# Mutations in a minibinder against a DUF1579 domain-containing protein

The target is a DUF1579 domain-containing protein from Algoriphagus.

Target sequence: MKTVFKIYLFAACMMGFLNLAHGQSYDLSPVAQEKMEALAFLVGDWKGSGWMITPDQQRHTFEQIEKVEMQLSGTHLMIEGKGISNGKVIHNALAVISPKEESGQFAFNSFLQSGTSGSFKAELKGEVLYWYPTEQVRYVIQINESGQWHEIGEYNMGTEWFQFFEMTLDKVD

Starting binder sequence: MTKEEFIEEFMKVMSNPDSTEEDREELSKKFREFKKENPDQAKSVVFAVMDKYNKEFPDYLRSLR

Computed backbone of the complex, before any changes:
Amino acid sequence: MKTVFKIYLFAACMMGFLNLAHGQSYDLSPVAQEKMEALAFLVGDWKGSGWMITPDQQRHTFEQIEKVEMQLSGTHLMIEGKGISNGKVIHNALAVISPKEESGQFAFNSFLQSGTSGSFKAELKGEVLYWYPTEQVRYVIQINESGQWHEIGEYNMGTEWFQFFEMTLDKVD
Amino acid sequence: MTKEEFIEEFMKVMSNPDSTEEDREELSKKFREFKKENPDQAKSVVFAVMDKYNKEFPDYLRSLR
Repeated sequence: MKTVFKIYLFAACMMGFLNLAHGQSYDLSPVAQEKMEALAFLVGDWKGSGWMITPDQQRHTFEQIEKVEMQLSGTHLMIEGKGISNGKVIHNALAVISPKEESGQFAFNSFLQSGTSGSFKAELKGEVLYWYPTEQVRYVIQINESGQWHEIGEYNMGTEWFQFFEMTLDKVD
Repeated sequence: MTKEEFIEEFMKVMSNPDSTEEDREELSKKFREFKKENPDQAKSVVFAVMDKYNKEFPDYLRSLR
């Protein structure tokens, strides 16, 4: 390749590479936006109550608030939850949900008031969102026929699941 | 099978990263048999395995709501 032609070809390749890098690094991802739209049914402010059974077999009730909004131009879903008992916040968690390459698969990035955080598997099957803080624990989220956020927590007993948690939230104006 | 025997079997299967779906199905059969033989302990055995697992693997459940 002649020296002038090599310089021109190199400059053209660098210009093309810079455009590709800018497109991959800075442009909105229509694919990510489309994937996250599948979770748009959770967007809103929600308030209600629930119960949880702890290992001492005591049933604890709580009031719950969930605030849900799209973030980062619709590429992520943010969920802030607060559990309230006797007028005190007893549980506060932030989740940031991001899409995975596989359809219907998501990363559930959880941040707890303890300062602990982790990234966990989530899966949308139809209109039901499953997320797995562990291999043995799952939460199952859907909107029921009354338009309420209905969520259960289940513990794996092998191939069977035992329910230890339930909450039902109404959408707040 | 006693409650203690089921708890030991549960921990063996569920704490083993190499457990198969067949191992978990066999555990589920043992759980159904335990419940049939011990209906008054069906609920308490679940909480016993949850409590034991949480104490032995606390980071495993750290992201529960």

Every structure described here is a computed model, and every reported effect on binding comes from a computational interface score, not an experiment.

## Asparagine 54 to aspartate with leucine 64 to phenylalanine

This variant carries two mutations. Binder residue Asn54 sits in the loop before helix 4 and only grazes the target's Pro55. Binder residue Leu64, near the end of helix 4, rests against the target's Pro133.

The variant is scored against the running best, here the starting design, and its predicted binding is judged better. It becomes the new running best.

Asp54 still only grazes Pro55. Phe64 leaves Pro133 and lies against the target's Gln64, His91, Tyr139, Phe165 and Met167. Nearby, the binder's Tyr60 gains a hydrogen bond to the backbone of the target's Gly118. The larger aromatic side chain plausibly helps by covering more of the target's surface, but the two mutations arrive together, so neither can be given the credit.

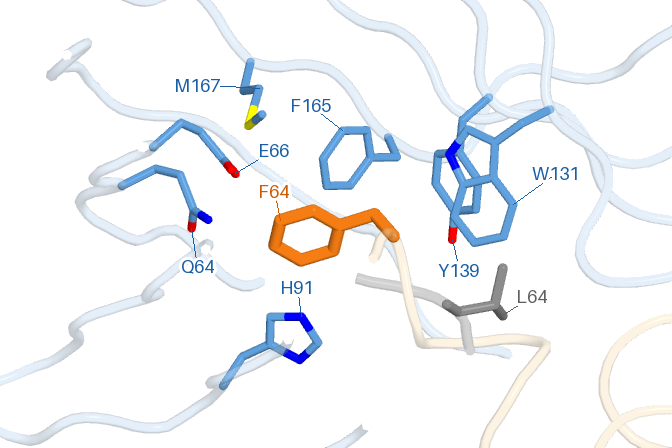
Leucine 64 (gray) to phenylalanine (orange), with the target's Gln64, Glu66, His91, Trp131, Tyr139, Phe165 and Met167 in blue. Here and below, any dashes link polar atoms that lie close in one sampled model; the text goes by what most predictions agree on, which may be fewer bonds.

## Lysine 43 to leucine

Binder residue Lys43 is on helix 3, facing the target but making no steady contact with it.

Binder with leucine 43: a far stronger predicted hit than the running best. The mutation is carried forward.

Leu43 now nestles against the target's Ile53, Gln57 and Phe162. Two of these three are hydrophobic, so the likely reason is that a greasy side chain can be buried here, where a charged lysine would pay a cost for giving up water. The gain comes even though the binder's Met14, on helix 1, loses its contacts with the target's Gln136 and Asn156.

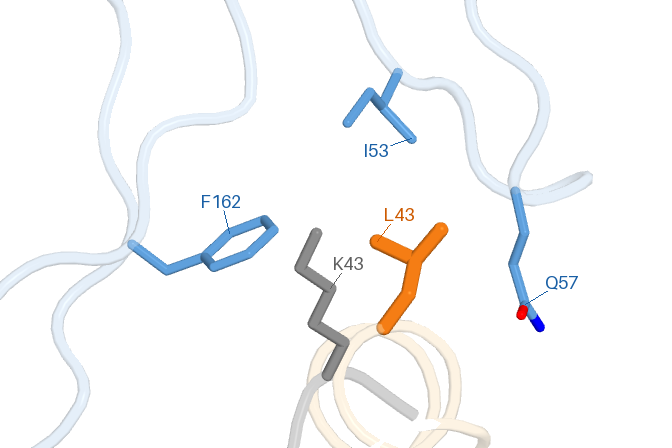
Lysine 43 to leucine, beside the target's Ile53, Gln57 and Phe162.

## Phenylalanine 10 to tyrosine

Binder residue Phe10 is on helix 1, where its ring lies against the target's Met157.

In the tyrosine 10 variant, the predicted bond with the target is stronger than in the running best, so tyrosine stays.

Tyr10 keeps the contact with Met157 and adds two hydrogen bonds from its side chain, one to the target's Gln136 and one to the backbone of the target's Asn156. The two side chains differ only by a hydroxyl group, so the improvement probably reflects polar partners at the edge of a hydrophobic contact: the ring stays useful while the hydroxyl finds something to bond with.

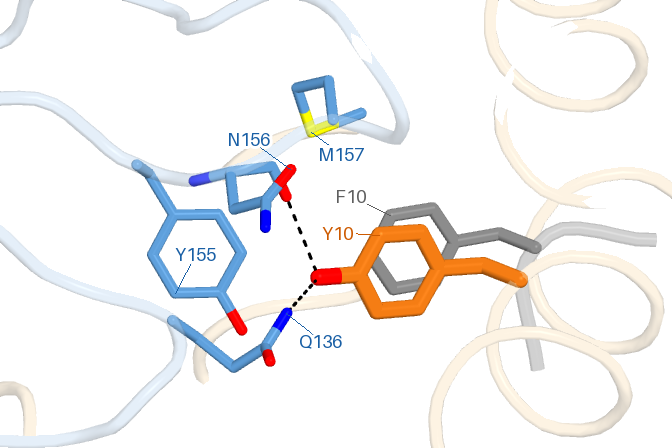
Phenylalanine 10 to tyrosine, near the target's Gln136, Tyr155, Asn156 and Met157.

## Phenylalanine 31 to alanine

Binder residue Phe31 sits on helix 2 and, like Tyr10, presses against the target's Met157.

Entry: phenylalanine 31 to alanine, binder against the target, a large predicted regression from the running best. Phenylalanine 31 is kept.

Ala31 still touches Met157, and Phe162 as well, but with a far smaller side chain. Around it, the binder's Lys35 loses its salt bridge with the target's Glu160, and Leu43 loses its contact with Phe162. The likely reason is the loss of aromatic bulk, which leaves less hydrophobic surface buried between the two proteins.

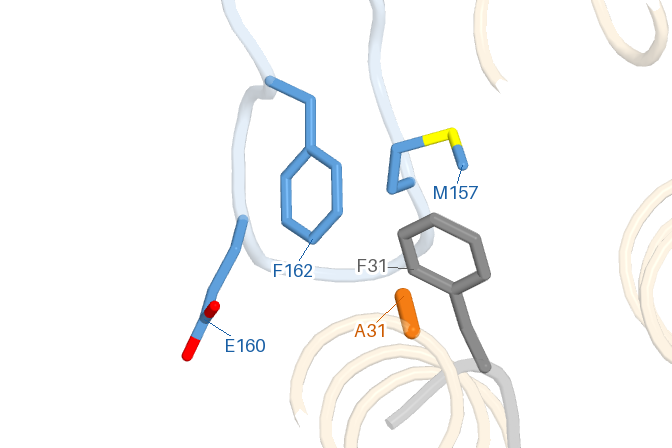
Phenylalanine 31 to alanine, with the target's Met157, Glu160 and Phe162.

## Arginine 24 to tyrosine with methionine 50 to arginine

Two mutations again. Binder residue Arg24, on helix 2, lies against the target's Gly158. Binder residue Met50, on helix 3, lies against the target's Tyr155.

Judged against the running best, this pair is predicted to confer sharply diminished binding to the target. Neither mutation is kept.

Both new side chains touch the same target residues as the old ones, but the binder shifts its position and Glu25 loses its hydrogen bond to the target's Thr159. A charged arginine replacing methionine beside an aromatic ring is a plausible source of trouble, though the pair cannot show which mutation does the damage.

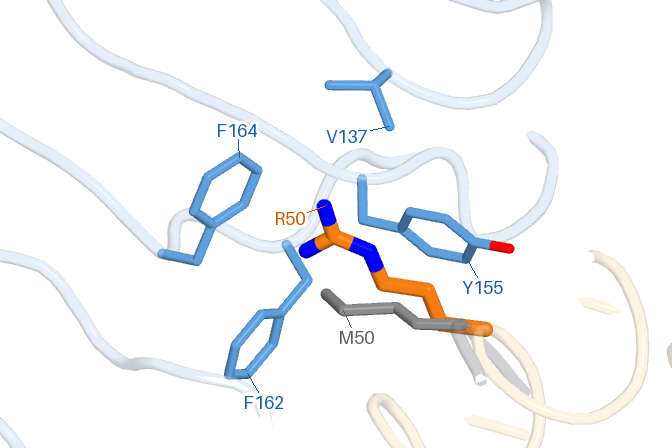
Methionine 50 to arginine, near the target's Val137, Tyr155, Phe162 and Phe164.

## Serine 44 to tyrosine with aspartate 54 to histidine

Binder residue Ser44, on helix 3, makes only slight contact with the target's Gln57. Asp54, the loop residue introduced earlier, now hydrogen-bonds to the target's Thr134 and rests against it.

This variant is scored against the running best, and its predicted binding is judged about equivalent. The running best stays as it is.

Tyr44 touches Gln57 no more firmly than serine does, and His54 keeps both the hydrogen bond and the contact with Thr134. With the direct contacts preserved, a flat result is unsurprising.

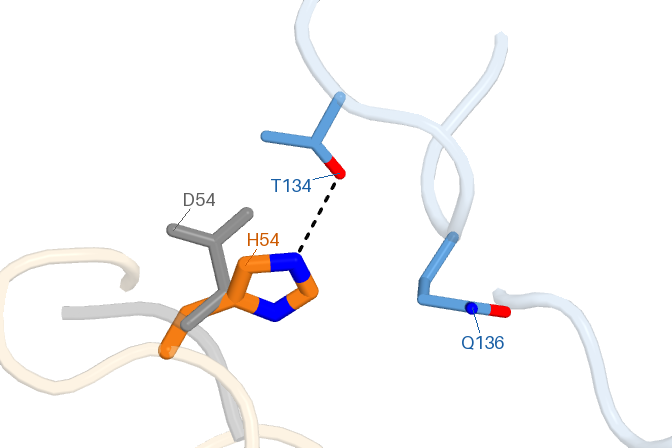
Aspartate 54 to histidine, with the target's Thr134 and Gln136.

## Glutamate 25 to tyrosine with methionine 50 to leucine

Binder residue Glu25, on helix 2, hydrogen-bonds to the target's Thr159 and lies against it. Met50, on helix 3, again touches Tyr155.

Binder with tyrosine 25 and leucine 50: a weaker predicted hit than the running best. Both mutations are dropped.

Tyr25 has only a loose contact with Thr159 and no hydrogen bond, while Leu50 still touches Tyr155. The lost polar contact may contribute, but so may the change of shape at position 50, and the pair does not separate them.

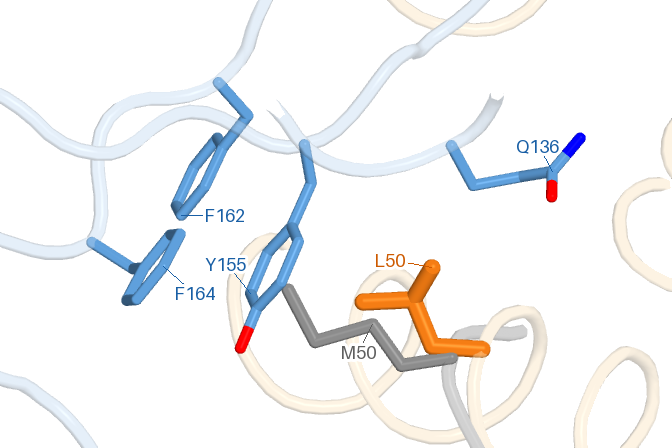
Methionine 50 to leucine, near the target's Gln136, Tyr155, Phe162 and Phe164.

## Arginine 24 to isoleucine

Here Arg24, the helix 2 residue against the target's Gly158, changes alone.

In the isoleucine 24 variant, the predicted bond with the target is weaker than in the running best, and arginine 24 remains.

Ile24 still touches Gly158, so its own contact does not explain the drop. Nearby, Glu25 loses its hydrogen bond to Thr159 and Ser28 loses one to the backbone of Met157. The clearest chemical change is the loss of a positive charge, which may matter here, but the contacts do not settle it.

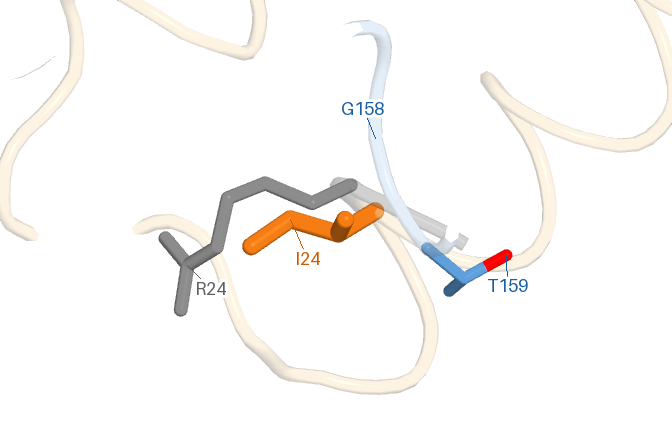
Arginine 24 to isoleucine, with the target's Gly158 and Thr159.

## Tyrosine 53 to asparagine

Binder residue Tyr53, toward the end of helix 3, lies against the target's Gln136.

Entry: tyrosine 53 to asparagine, binder against the target, about no predicted change from the running best. Tyrosine stays.

Asn53 gives up the contact with Gln136 and forms a hydrogen bond to the target's Tyr155 instead. The binder's Tyr10 also loses its hydrogen bond to Gln136. One plausible reading is that the new polar contact roughly offsets what is lost.

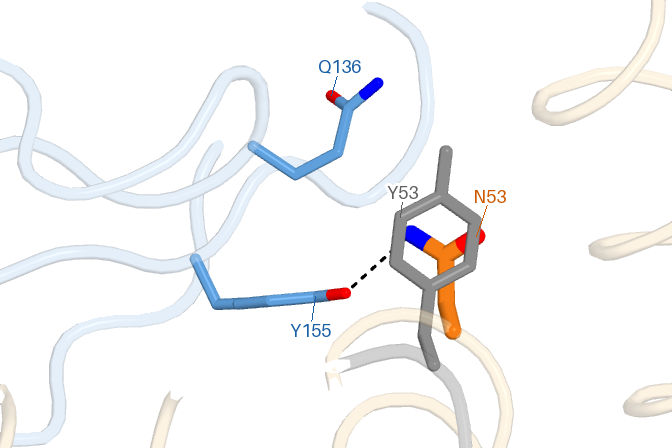
Tyrosine 53 to asparagine, beside the target's Gln136 and Tyr155.

## Proline 58 to tyrosine

Binder residue Pro58 is at the start of helix 4 and has no steady contact with the target.

Judged against the running best, tyrosine 58 is predicted to confer improved binding to the target. It is carried forward.

Tyr58 lies against the target's Pro55. The binder also shifts: Phe57 reaches the target's Pro133, Tyr60 hydrogen-bonds to His91 and Leu61 meets Pro55, while Tyr10 loses its bond to Gln136. An aromatic ring against a proline is a favorable pairing, so the new contact probably helps, alongside the wider rearrangement.

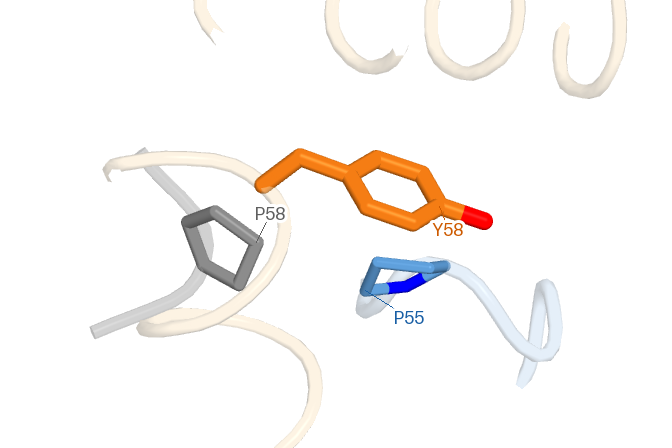
Proline 58 to tyrosine, with the target's Pro55.

## Methionine 14 to phenylalanine with glutamate 25 to isoleucine

Binder residue Met14, on helix 1, makes only faint contact with the target's Gln136, Asn156 and Gly158. Glu25 hydrogen-bonds to Thr159.

This variant is scored against the running best, and its predicted binding is judged about equivalent. The running best is unchanged.

Phe14 sits more firmly against the same three residues, and Ile25 swaps the hydrogen bond for a hydrophobic contact with Thr159. Meanwhile Ser28 loses hydrogen bonds to the backbone of Met157 and Glu160. Gains and losses may cancel.

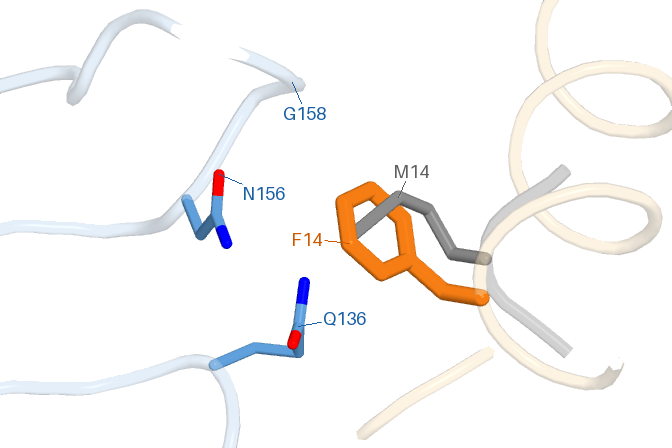
Methionine 14 to phenylalanine, near the target's Gln136, Asn156 and Gly158.

## Glutamate 25 to asparagine with serine 44 to alanine

Glu25 again starts with its hydrogen bond to Thr159, and Ser44 with its slight touch on Gln57.

Binder with asparagine 25 and alanine 44: a predicted hit comparable to the running best, which is retained.

Asn25 keeps the hydrogen bond and also rests against Thr159. Ala44 touches Gln57 as lightly as serine does. Little changes at the interface, which fits the result.

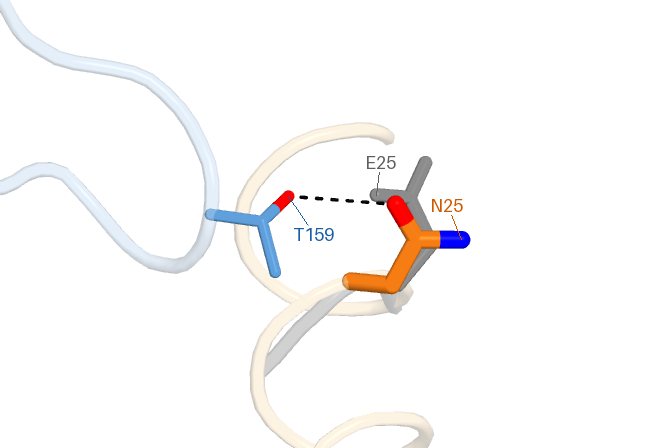
Glutamate 25 to asparagine, with the target's Thr159.

## Leucine 61 to methionine

Binder residue Leu61, on helix 4, lies against the target's Pro55 and Phe164.

In the methionine 61 variant, the predicted bond with the target is about as strong as in the running best. Leucine stays.

Met61 keeps both contacts and adds Met52. One hydrophobic side chain replaces another, so the environment probably suits both.

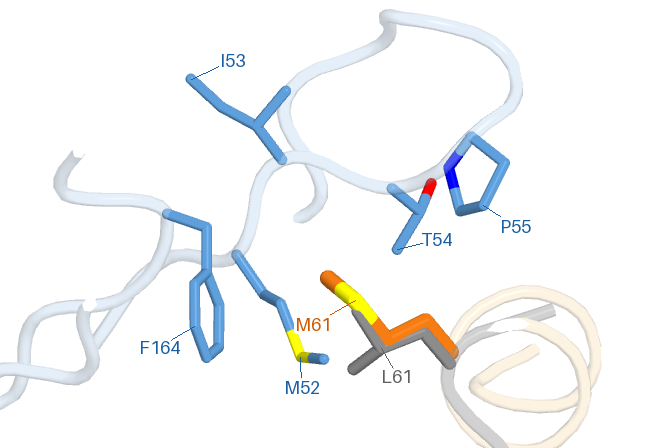
Leucine 61 to methionine, among the target's Met52, Ile53, Thr54, Pro55 and Phe164.

## Glutamate 25 to arginine

Glu25 changes alone, starting from its hydrogen bond to Thr159.

Entry: glutamate 25 to arginine, binder against the target, about no predicted change from the running best. Glutamate stays.

Arg25 loses the hydrogen bond and only brushes Thr159. Even a reversal of charge leaves the prediction level, which suggests that this contact contributes little.

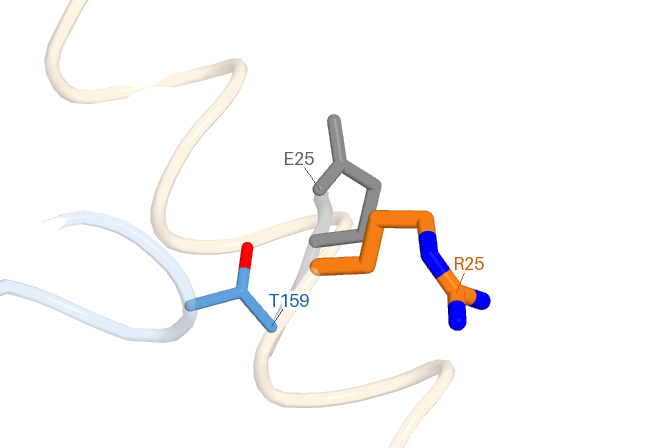
Glutamate 25 to arginine, with the target's Thr159.

## Glutamate 25 to methionine

The same helix 2 position now trades its charge for a hydrophobic side chain.

Judged against the running best, methionine 25 is predicted to confer about no change in binding to the target. Glutamate remains.

Met25 rests against Thr159 without a hydrogen bond. That contact may make up for the lost bond, or neither may matter much.

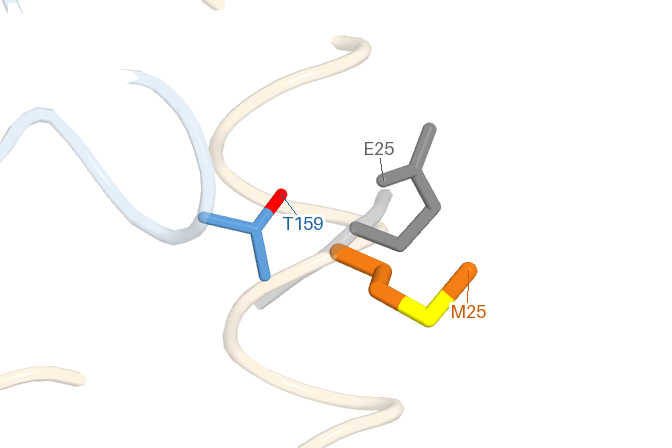
Glutamate 25 to methionine, with the target's Thr159.

## Leucine 61 to isoleucine

Leu61 begins, as before, against Pro55 and Phe164.

This variant is scored against the running best, and its predicted binding is judged about equivalent. Leucine is kept.

Ile61 holds Pro55 and exchanges Phe164 for Met52. Tyr60 loses its hydrogen bond to His91, while Phe64 moves from His91 to His60, Phe62 and Ile90 of the target. The side chain remains hydrophobic, which probably helps the interface absorb these shifts.

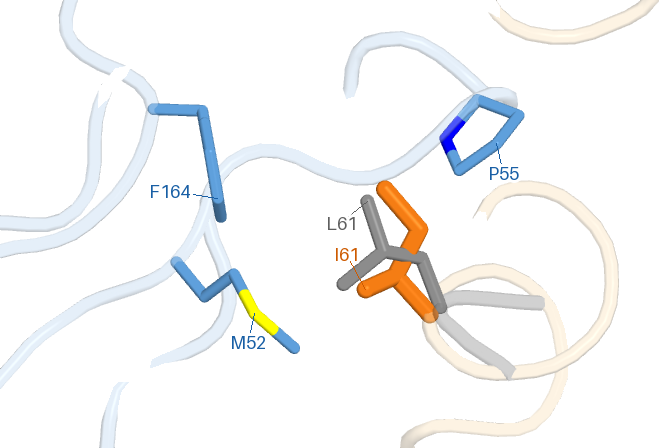
Leucine 61 to isoleucine, with the target's Met52, Pro55 and Phe164.

## Tyrosine 53 to methionine with aspartate 54 to histidine

Tyr53 lies against Gln136. Asp54, beside it in the loop, now hydrogen-bonds to both Thr134 and Tyr155 and rests against both.

Binder with methionine 53 and histidine 54: a far weaker predicted hit than the running best. Both mutations are rejected.

Met53 makes only loose contact with Gln136 and Tyr155, and His54 has no steady contact at all. Losing Asp54's polar contacts is a likely part of the cause, but the paired change leaves each mutation's share unknown.

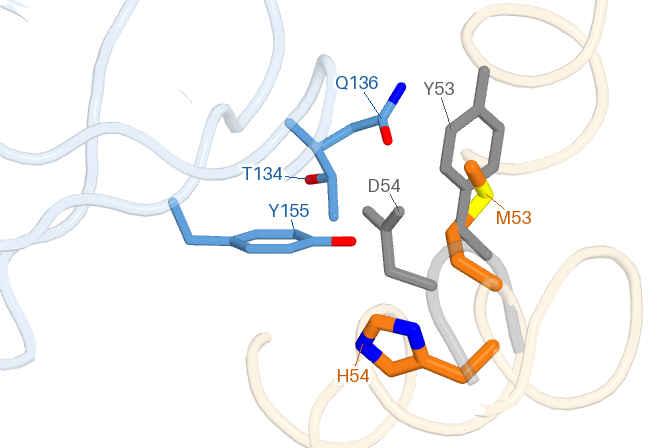
Tyrosine 53 to methionine and aspartate 54 to histidine, near the target's Thr134, Gln136 and Tyr155.

## Tyrosine 58 to phenylalanine

Tyr58, at the start of helix 4, rests against the target's Pro55.

In the phenylalanine 58 variant, the predicted bond with the target is about as strong as in the running best, and tyrosine is retained.

Phe58 keeps the contact with Pro55. Only the hydroxyl is gone, so the ring appears to be the part that matters.

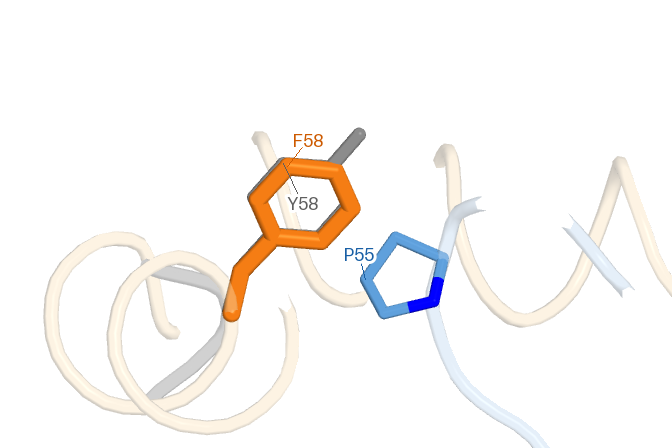
Tyrosine 58 to phenylalanine, with the target's Pro55.

## The overall best design

The best design is the one reached with proline 58 to tyrosine. It combines Tyr10, Leu43, Asp54, Tyr58 and Phe64, and its predicted binding is far better than that of the starting design.

Best binder sequence: MTKEEFIEEYMKVMSNPDSTEEDREELSKKFREFKKENPDQALSVVFAVMDKYDKEFYDYLRSFR

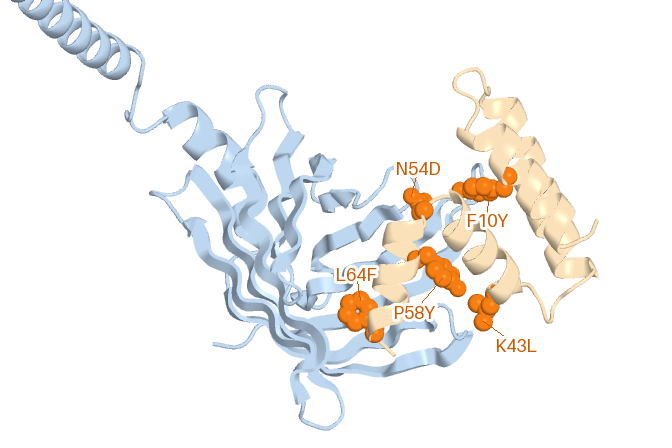
The whole complex, with the target in pale blue, the binder in pale orange and the side chains that differ from the starting design as orange spheres.

## What this target wants from a binder

The predictions favor a hydrophobic core with polar contacts at its edge. Position 43 wants a greasy side chain against the target's Ile53 and Phe162, and leucine there brings a large predicted gain over lysine. Position 31 wants aromatic bulk against Met157; cutting it back to alanine is costly. Position 10 favors tyrosine, whose ring meets Met157 while its hydroxyl reaches polar partners.

On helix 4, position 58 favors an aromatic ring against Pro55, with or without a hydroxyl. Position 61 accepts leucine, methionine or isoleucine, so a hydrophobic side chain seems to be enough. Phenylalanine 64 belongs to an improved pair, but its own share is untested.

Arginine 24 is worth keeping: isoleucine weakens the prediction, and tyrosine appears only in a losing pair. Methionine 50 is also best left alone, though both of its replacements were tested alongside other mutations. Position 25 is forgiving, since arginine and methionine each leave the prediction level; tyrosine there was tested only in a losing pair.

Positions 53 and 54 call for caution. Asparagine 53 is tolerated, and histidine 54 is harmless in one pair, yet methionine 53 with histidine 54 is strongly unfavorable. The safer course is to keep Asp54's contacts with Thr134 and Tyr155. Above all, avoid trimming the aromatic side chain at position 31 or leaving a charge where position 43 can be buried.